# Design review of a nanobody against an ArsR-family regulator

The target is an ArsR-family transcriptional regulator from Exiguobacterium.

Target sequence: MEERLASLFQALADPNRLRMIELLRKQEWTVVMMANQLGISQPQASKHLRILYDAGLVTVTIDANRRRYALKSQALEPLDAWRTYMARETERLDRLETFLAESQREENGS

Starting nanobody, numbered sequentially along the chain: QVQLQESGGGLVQAGGSLRLSCAASGRIFSIFEAGWYRQAPGKERELVATILDDGMEIYADSVRGRFTIARDNAKNTVYLQMNSLNPEDTAVYYCNAGIKVRGRRTYYDYWGQGTQVTVSS

Folding the sequences together gives this model.
Amino acid sequence: MEERLASLFQALADPNRLRMIELLRKQEWTVVMMANQLGISQPQASKHLRILYDAGLVTVTIDANRRRYALKSQALEPLDAWRTYMARETERLDRLETFLAESQREENGS
Amino acid sequence: QVQLQESGGGLVQAGGSLRLSCAASGRIFSIFEAGWYRQAPGKERELVATILDDGMEIYADSVRGRFTIARDNAKNTVYLQMNSLNPEDTAVYYCNAGIKVRGRRTYYDYWGQGTQVTVSS
Repeated sequence: MEERLASLFQALADPNRLRMIELLRKQEWTVVMMANQLGISQPQASKHLRILYDAGLVTVTIDANRRRYALKSQALEPLDAWRTYMARETERLDRLETFLAESQREENGS
Repeated sequence: QVQLQESGGGLVQAGGSLRLSCAASGRIFSIFEAGWYRQAPGKERELVATILDDGMEIYADSVRGRFTIARDNAKNTVYLQMNSLNPEDTAVYYCNAGIKVRGRRTYYDYWGQGTQVTVSS
């Protein structure tokens, strides 16, 4: 659905949130660790992580009374599907252009 | 030293409502985030709802539309209004807050001791 994809793009439209996703691919992170890694305040890091959570990109678990954020399984699947669709549309248009060009040559050569 | 005190839990019939309160006390400078997590027996503690200092509200999908979170900054208190309760909402509910204590640079997570909510069918 276009609404799901738009929501996903909006959640990723921030340099800190893009970097957070890259870091989350490799391991779980706490707010403190993320704030230190990105050089931002804890409230800023928490806000970014909550935006990612609300968009369905991350999960939060509690381990030893610490909140740990992780990338949600298949969180980026809608983006991959959209990229694949756009590539197929380009190929379809290229095949049509090739077909039309060949059809024009056949008409002229006849 | 900071303490979080939950209240308002109890037993309620399915379809009913409860209002949880969590009051923070101590030498509090600021609270950047406050909310509620819940844990059913044998399950991991999960987010229910949280509210940031700018008023942004976040809800788990399972409670969206039924639960409402609010905070009263003057009283350092967060509330959870739980409507249309069903047996799957049965859990211990824990208050959680990110708090900066006076004289400290860092925010720390604090947790209440939990309050039982039981929804009978």

All structures and binding effects described here are computed, not measured.

Design 1. Leucine goes in place of binder Phe32, a CDR1 residue that packs against the target's helical Pro43 and Ser46. Against the starting sequence, the variant wins on predicted affinity and becomes the parent sequence. Leucine keeps both contacts and adds target Gln42, although binder Glu33 loses its hydrogen bond to Ser46. A branched side chain may fit this surface more easily than a rigid ring.

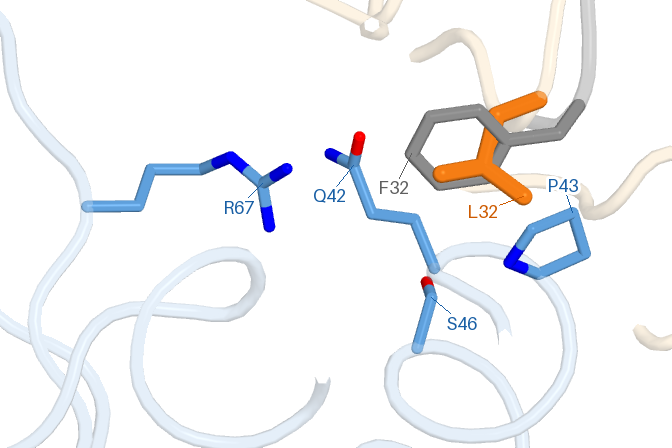
Leucine in place of Phe32 near target Gln42, Pro43, Ser46 and Arg67, with the old side chain gray, the new one orange and the target blue. Dashes in these pictures mark polar contacts in a single prediction; only those that persist from model to model count as bonds in the text.

Design 2. Glutamine goes in place of binder Asp54 in CDR2, which forms a salt bridge with target Lys47. The model suggests that this greatly loosens binding, and the parent sequence stays. No reliable complex emerges. Glutamine is both neutral and longer, so lost charge, poor fit or both could be responsible.

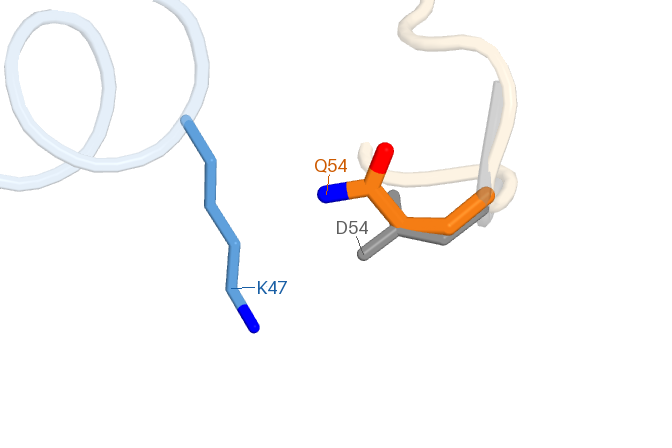
Glutamine in place of Asp54, with target Lys47.

Design 3. CDR2 takes tyrosine in place of Leu52, glutamine in place of Asp54 and valine in place of Ile58. In the parent, Leu52 rests against target Lys47 and Arg50, Asp54 pairs with Lys47, and Ile58 lies against target Arg50, Tyr53 and Asp54. The variant is predicted to bind far worse and is dropped. Its placement is uncertain, and since Gln54 is damaging alone, the other replacements cannot be judged.

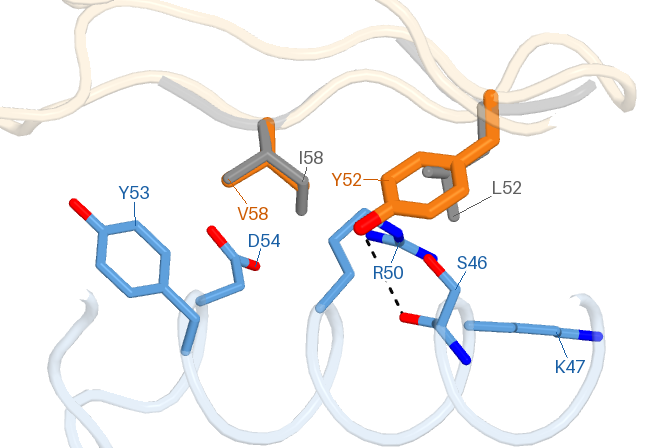
Tyrosine in place of Leu52 and valine in place of Ile58, with target Lys47, Arg50, Tyr53 and Asp54.

Design 4. Aspartate goes in place of binder Leu52, which packs against target Lys47 and Arg50. Against the parent sequence, the variant loses heavily on computed affinity and is not kept. The model finds no convincing arrangement. An acid beside two basic residues looks attractive, but in these surroundings it apparently does not repay the loss of leucine's packing.

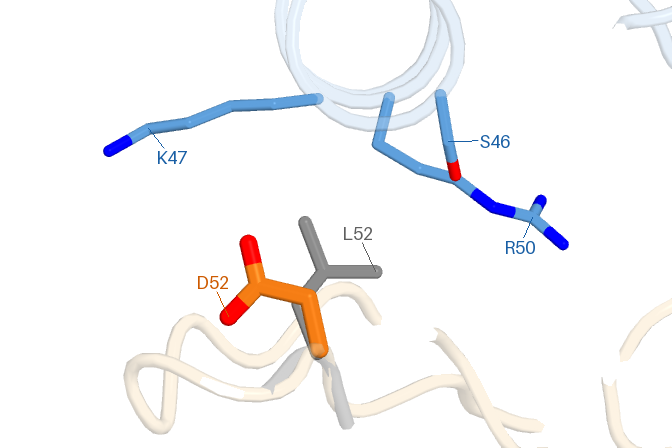
Aspartate in place of Leu52, overlaid on the parent complex near target Ser46, Lys47 and Arg50.

Design 5. Glutamate goes in place of binder Gly98, a CDR3 residue with no steady target contact. The modeled complex suggests essentially unchanged binding, so the parent sequence stays. Glutamate hydrogen-bonds to target Gln42 and forms a salt bridge with Arg67, while binder Glu33 regains its bond to target Ser46. The cost of taking a charge out of water may offset these gains.

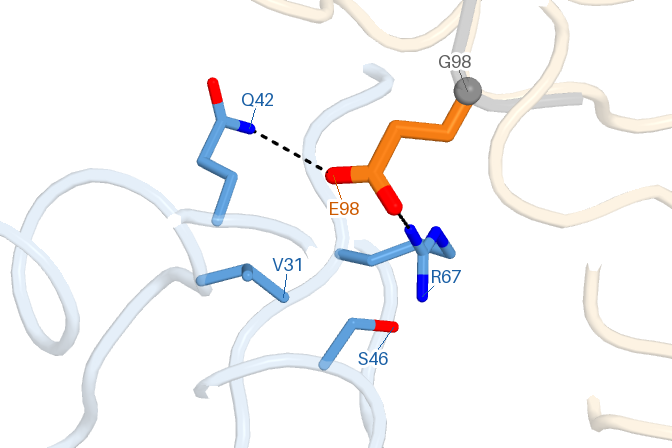
Glutamate in place of Gly98, with target Val31, Gln42, Ser46 and Arg67.

Design 6. Isoleucine goes in place of binder Leu52, the residue lying against target Lys47 and Arg50. The variant is expected to bind much worse and is set aside. Isoleucine touches Lys47 but not Arg50, and binder Leu32 loses target Gln42, though the Glu33 bond to target Ser46 returns. Branching nearer the backbone probably costs reach toward Arg50, so similar hydrophobicity is not enough.

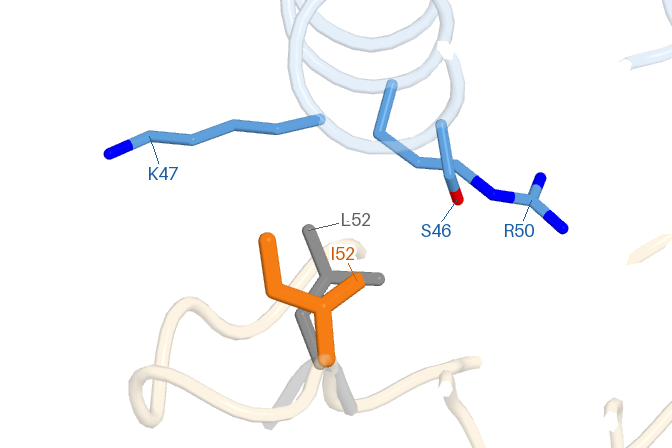
Isoleucine in place of Leu52, with target Ser46, Lys47 and Arg50.

Design 7. Aspartate goes in place of binder Ile58, which covers the target's helical Arg50, Tyr53 and Asp54. The variant falls far behind the parent sequence on predicted affinity and is discarded. No dependable complex results. The replacement likely removes useful nonpolar surface while bringing a negative charge close to the target's own Asp54.

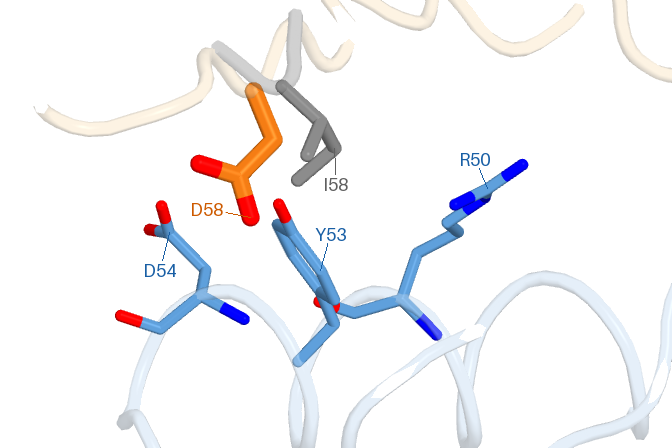
Aspartate in place of Ile58, overlaid on the parent complex near target Arg50, Tyr53 and Asp54.

Design 8. The binder takes phenylalanine in place of Leu32, aspartate in place of Tyr107 and glutamate in place of Asp109. Leu32 touches target Gln42, Pro43 and Ser46. In CDR3, Tyr107 packs against Gln42 and Pro43, with a backbone hydrogen bond to Gln42, and Asp109 pairs with target Arg67. The model suggests much looser binding, and the parent sequence stays. Phe32 touches only Pro43, Asp107 touches only Gln42, and binder Ile58 loses target Asp54. Glu109 keeps the salt bridge and adds contacts with target Arg66 and the Arg67 backbone. Thinner packing around Gln42 and Pro43 may outweigh those additions, though no replacement is isolated.

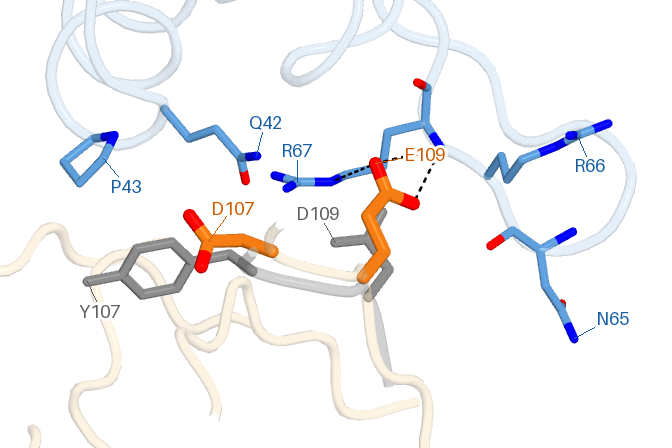
Glutamate in place of Asp109 and aspartate in place of Tyr107, with target Gln42, Pro43, Arg66 and Arg67.

Design 9. The binder takes arginine in place of Ser30, which has no lasting target contact, and histidine in place of Met56, which packs against target Lys47 and Ile51. The variant is predicted to bind far worse and is not carried forward. Its position on the target is unresolved. Added positive charge may be unwelcome near this basic surface, but the two effects cannot be separated.

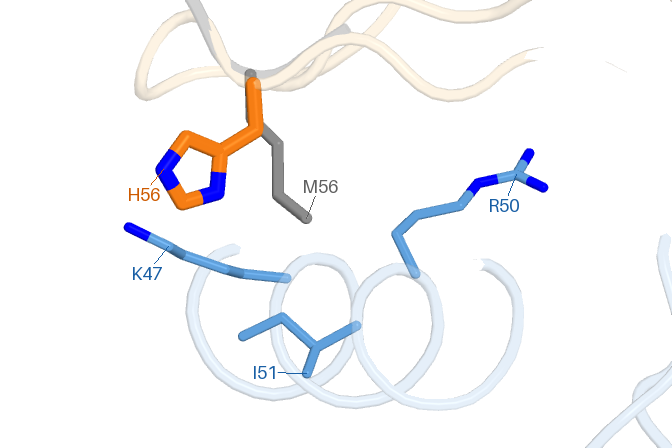
Histidine in place of Met56, overlaid on the parent complex near target Lys47, Arg50 and Ile51.

Design 10. Glutamines go in place of binder Thr50, which rests against target Arg50, and binder Asp54, which pairs with target Lys47. Against the parent sequence, the variant loses by a wide margin on modeled affinity and is dropped. There is no trustworthy complex to inspect. Gln54 could account for the result alone, and Gln50 evidently does not rescue it.

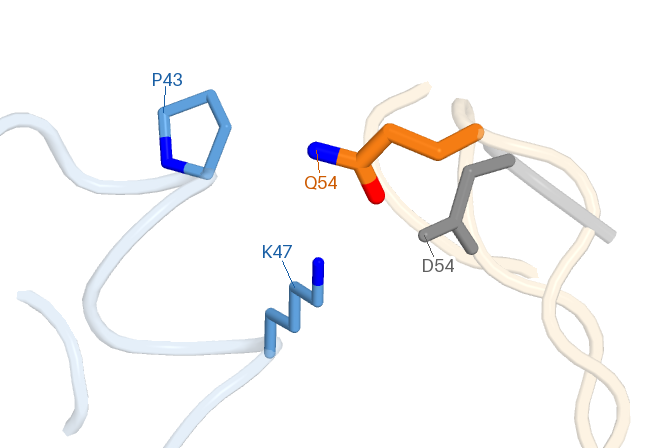
Glutamine in place of Asp54, with target Pro43 and Lys47.

Design 11. The binder takes tyrosine in place of Leu52, threonine in place of Tyr107 and serine in place of Asp109. The old residues contact, respectively, target Lys47 and Arg50, Gln42 and Pro43, and Arg67. The prediction is for greatly loosened binding, so the parent sequence stays. The model cannot place the variant with confidence. Crowding at 52, loss of the ring at 107 and loss of charge at 109 are all plausible causes.

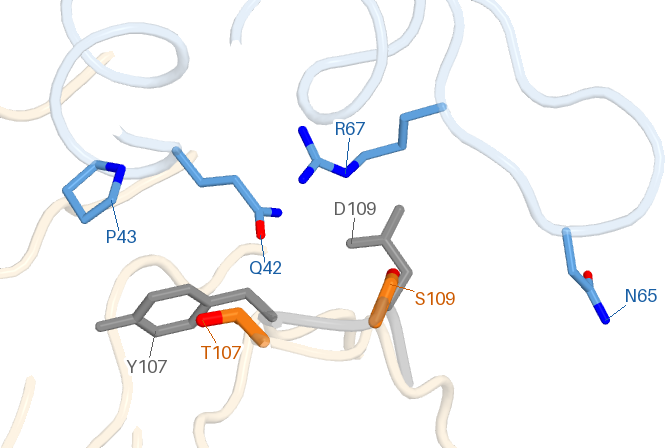
Serine in place of Asp109 and threonine in place of Tyr107, overlaid on the parent complex near target Gln42, Pro43 and Arg67.

Design 12. Histidine goes in place of binder Leu32, which packs against target Gln42, Pro43 and Ser46. The variant is expected to bind much worse and is discarded. No clear binding arrangement appears. A polar ring is probably a poorer partner for the proline than either leucine or phenylalanine.

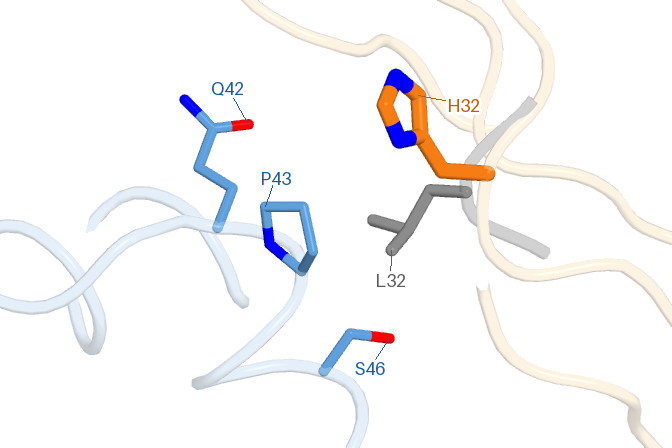
Histidine in place of Leu32, with target Gln42, Pro43 and Ser46.

Design 13. Methionine goes in place of binder Thr106, a CDR3 residue that only grazes target Gln42. Against the parent sequence, the variant loses on predicted affinity and is not kept. Methionine reaches target Val32, and binder Glu33 recovers its hydrogen bond to target Ser46. These contacts do not explain the decline.

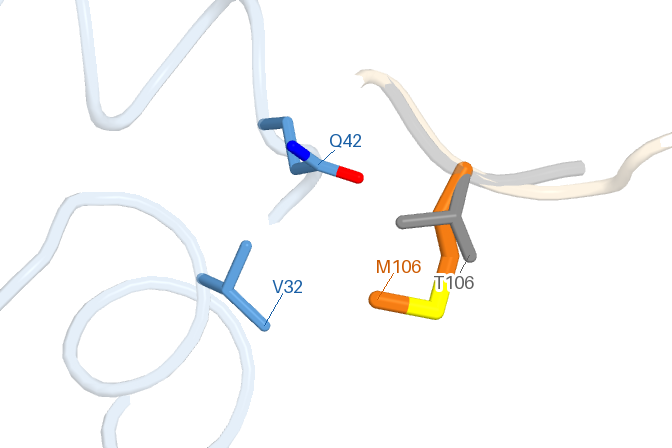
Methionine in place of Thr106, with target Val32 and Gln42.

Design 14. The binder takes tyrosine in place of Glu33, which forms salt bridges with target Arg50 and Arg67, and glutamate in place of Tyr107, which lies against target Gln42 and Pro43. The model suggests far looser binding, and the parent sequence stays. The complex is poorly defined. Either removing the acid between two arginines or putting a charge against the proline could be responsible.

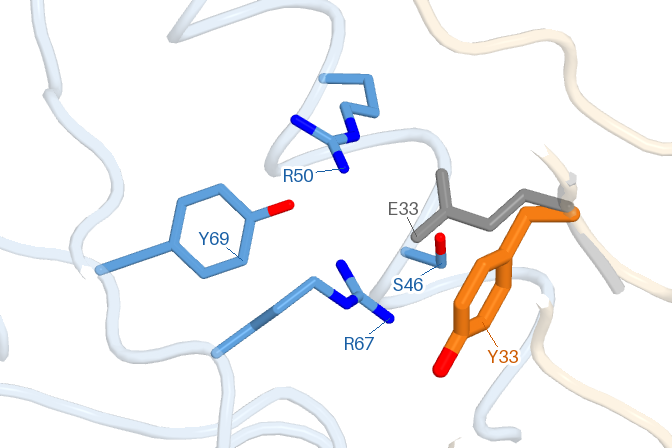
Tyrosine in place of Glu33, overlaid on the parent complex near target Ser46, Arg50, Arg67 and Tyr69.

Design 15. The binder takes aspartate in place of Leu52, which packs against target Lys47 and Arg50, and histidine in place of Met56, which packs against Lys47 and Ile51. The variant is predicted to bind better and becomes the parent sequence. Asp52 forms a salt bridge with target Arg50, and His56 hydrogen-bonds to target Arg50 and Asp54. Binder Thr50 trades packing for hydrogen bonds to Arg50, and Glu33 regains target Ser46. Meanwhile binder Tyr37 loses its bond to Arg50 and Leu32 loses target Gln42. Since Asp52 fares poorly alone, as does His56 alongside Arg30, the pair probably cooperates to build a polar network around the target arginine.

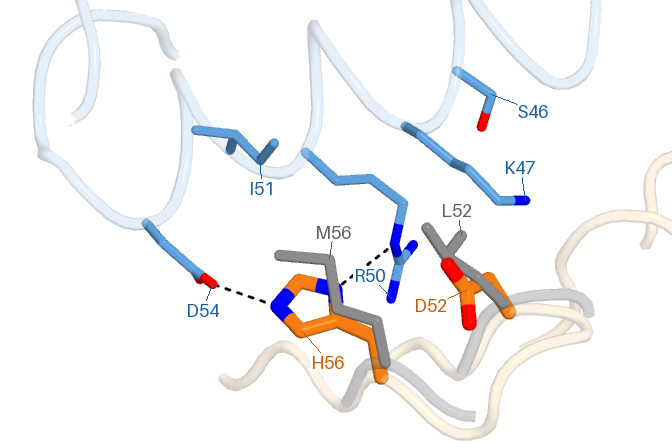
Aspartate in place of Leu52 and histidine in place of Met56, with target Lys47, Arg50, Ile51 and Asp54.

Design 16. CDR3 takes methionine in place of Asn96, glutamate in place of Gly98 and serine in place of Arg104. Asn96 hydrogen-bonds to target Arg67, while the other two have no steady contact. The variant wins on computed affinity and becomes the parent sequence. Met96 packs against Arg67, Glu98 pairs with it and hydrogen-bonds to target Ser46, and Ser104 makes no lasting contact. Binder Asp109 gains packing and a backbone bond with Arg67, and Ile58 touches target Asp54. Binder Leu32 and Glu33 lose Ser46, and Tyr37 loses Arg67. Fuller enclosure of Arg67 and a less positive loop may both help, but the credit belongs to the set, since Glu98 alone only ties in design 5.

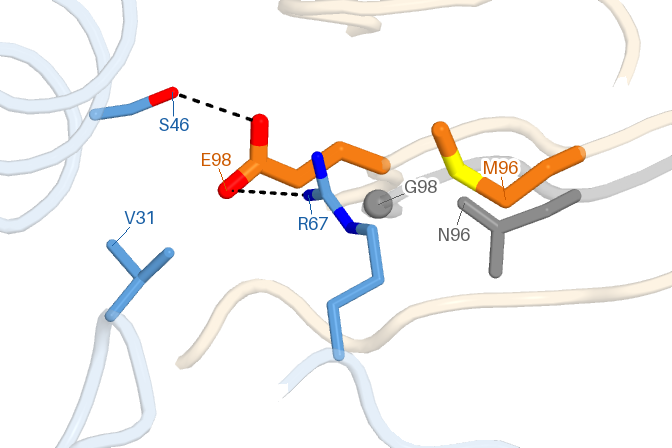
Glutamate in place of Gly98 and methionine in place of Asn96, with target Val31, Ser46 and Arg67.

Design 17. The binder takes asparagine in place of Asp54, the partner of target Lys47, and tryptophan in place of Tyr107, which packs against target Gln42 and Pro43. The modeled complex suggests little change in binding, so the parent sequence stays. Tryptophan keeps the tyrosine's contacts. Asn54 only brushes Lys47, and binder Asp53 also loses its salt bridge to that lysine. The charge at 54 may matter less with Asp52 nearby, or the larger ring may compensate.

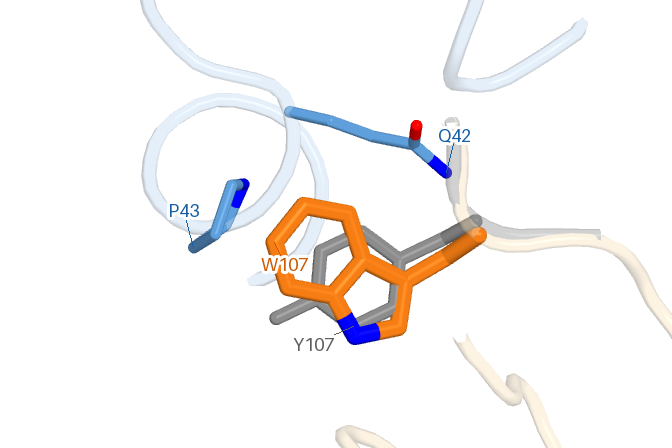
Tryptophan in place of Tyr107, with target Gln42 and Pro43.

Design 18. The binder takes phenylalanine in place of Leu32, which now touches only target Pro43, and asparagine in place of Met96, which packs against target Arg67. The variant is predicted to bind worse and is dropped. Phe32 adds target Ser46 and Lys47, and Asn96 hydrogen-bonds to Arg67. Binder Glu33, Tyr37 and Leu47 gain contacts with target Ser46, Arg67 and Val60, respectively. The added contacts do not explain the result, though it agrees with the preference for leucine in design 1.

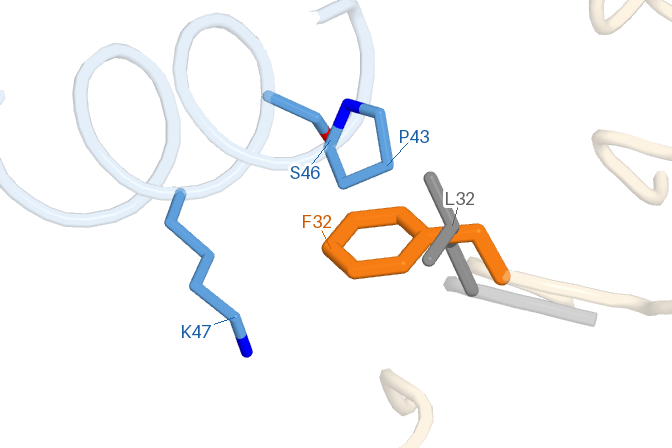
Phenylalanine in place of Leu32, with target Pro43, Ser46 and Lys47.

Design 19. The binder takes leucine in place of Asp52, phenylalanine in place of Tyr107 and glutamate in place of Asp109. Asp52 forms salt bridges with target Lys47 and Arg50, Tyr107 lies against Gln42 and Pro43, and Asp109 engages Arg67. The variant loses heavily on predicted affinity, and the parent sequence stays. Phe107 and Glu109 preserve the old contacts, and binder Tyr37 regains Arg67. Leu52 offers only packing, binder Asp53 and Asp54 lose their salt bridges to Lys47, and His56 loses its backbone bond to Arg50. Disruption of the CDR2 network is the likeliest cause, although it is not tested alone.

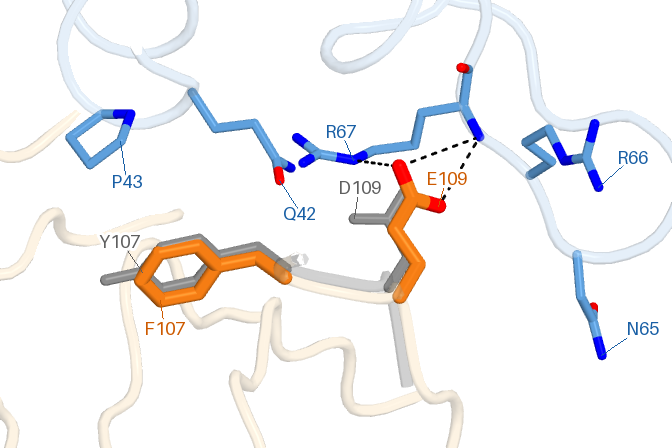
Glutamate in place of Asp109 and phenylalanine in place of Tyr107, with target Gln42, Pro43, Arg66 and Arg67.

Design 16 is the best overall, with a confidently modeled interface and far better predicted binding than the starting nanobody. It carries Leu32, Asp52, His56, Met96, Glu98 and Ser104.

Final sequence: QVQLQESGGGLVQAGGSLRLSCAASGRIFSILEAGWYRQAPGKERELVATIDDDGHEIYADSVRGRFTIARDNAKNTVYLQMNSLNPEDTAVYYCMAEIKVRGSRTYYDYWGQGTQVTVSS

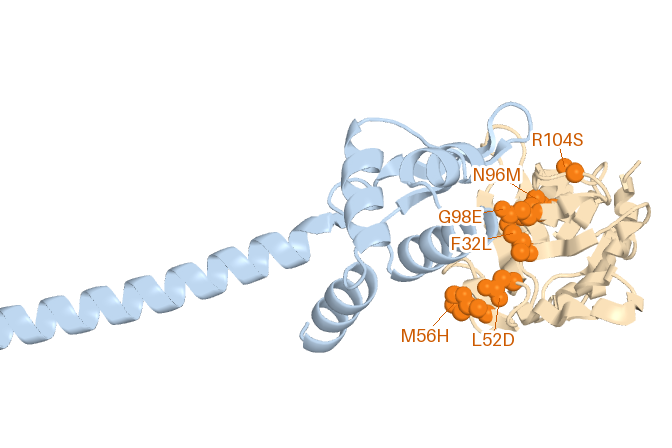
The final complex, with the target pale blue, the binder pale orange and the side chains that differ from the start as orange spheres.

The predictions favor a binder that surrounds target Lys47, Arg50 and Arg67 with acids and supporting contacts. Binder Asp52, Asp53 and Asp54 meet Lys47, while Glu33, Thr50, Asp52 and His56 hold Arg50. Asp52 is favored only together with His56, so the two are best kept as a pair. Target Arg67 takes salt bridges from binder Glu33, Glu98 and Asp109, with Met96 packed alongside.

Around these charges, the predictions favor well-fitted nonpolar side chains: leucine at binder position 32 against target Pro43, an aromatic ring at 107 against Gln42 and Pro43, and isoleucine at 58 against Arg50, Tyr53 and Asp54. Framework Tyr37, Arg45 and Trp111 cover target Ile62, and framework Leu47 meets target Tyr53, though none of these is varied.

The predictions disfavor histidine at binder position 32, isoleucine at 52, glutamine at 54, aspartate at 58 and methionine at 106. Designs that remove the ring at 107 or the acid at 33 or 109 also fare poorly, but always with other replacements present. An extra contact is not in itself a sign of better predicted binding.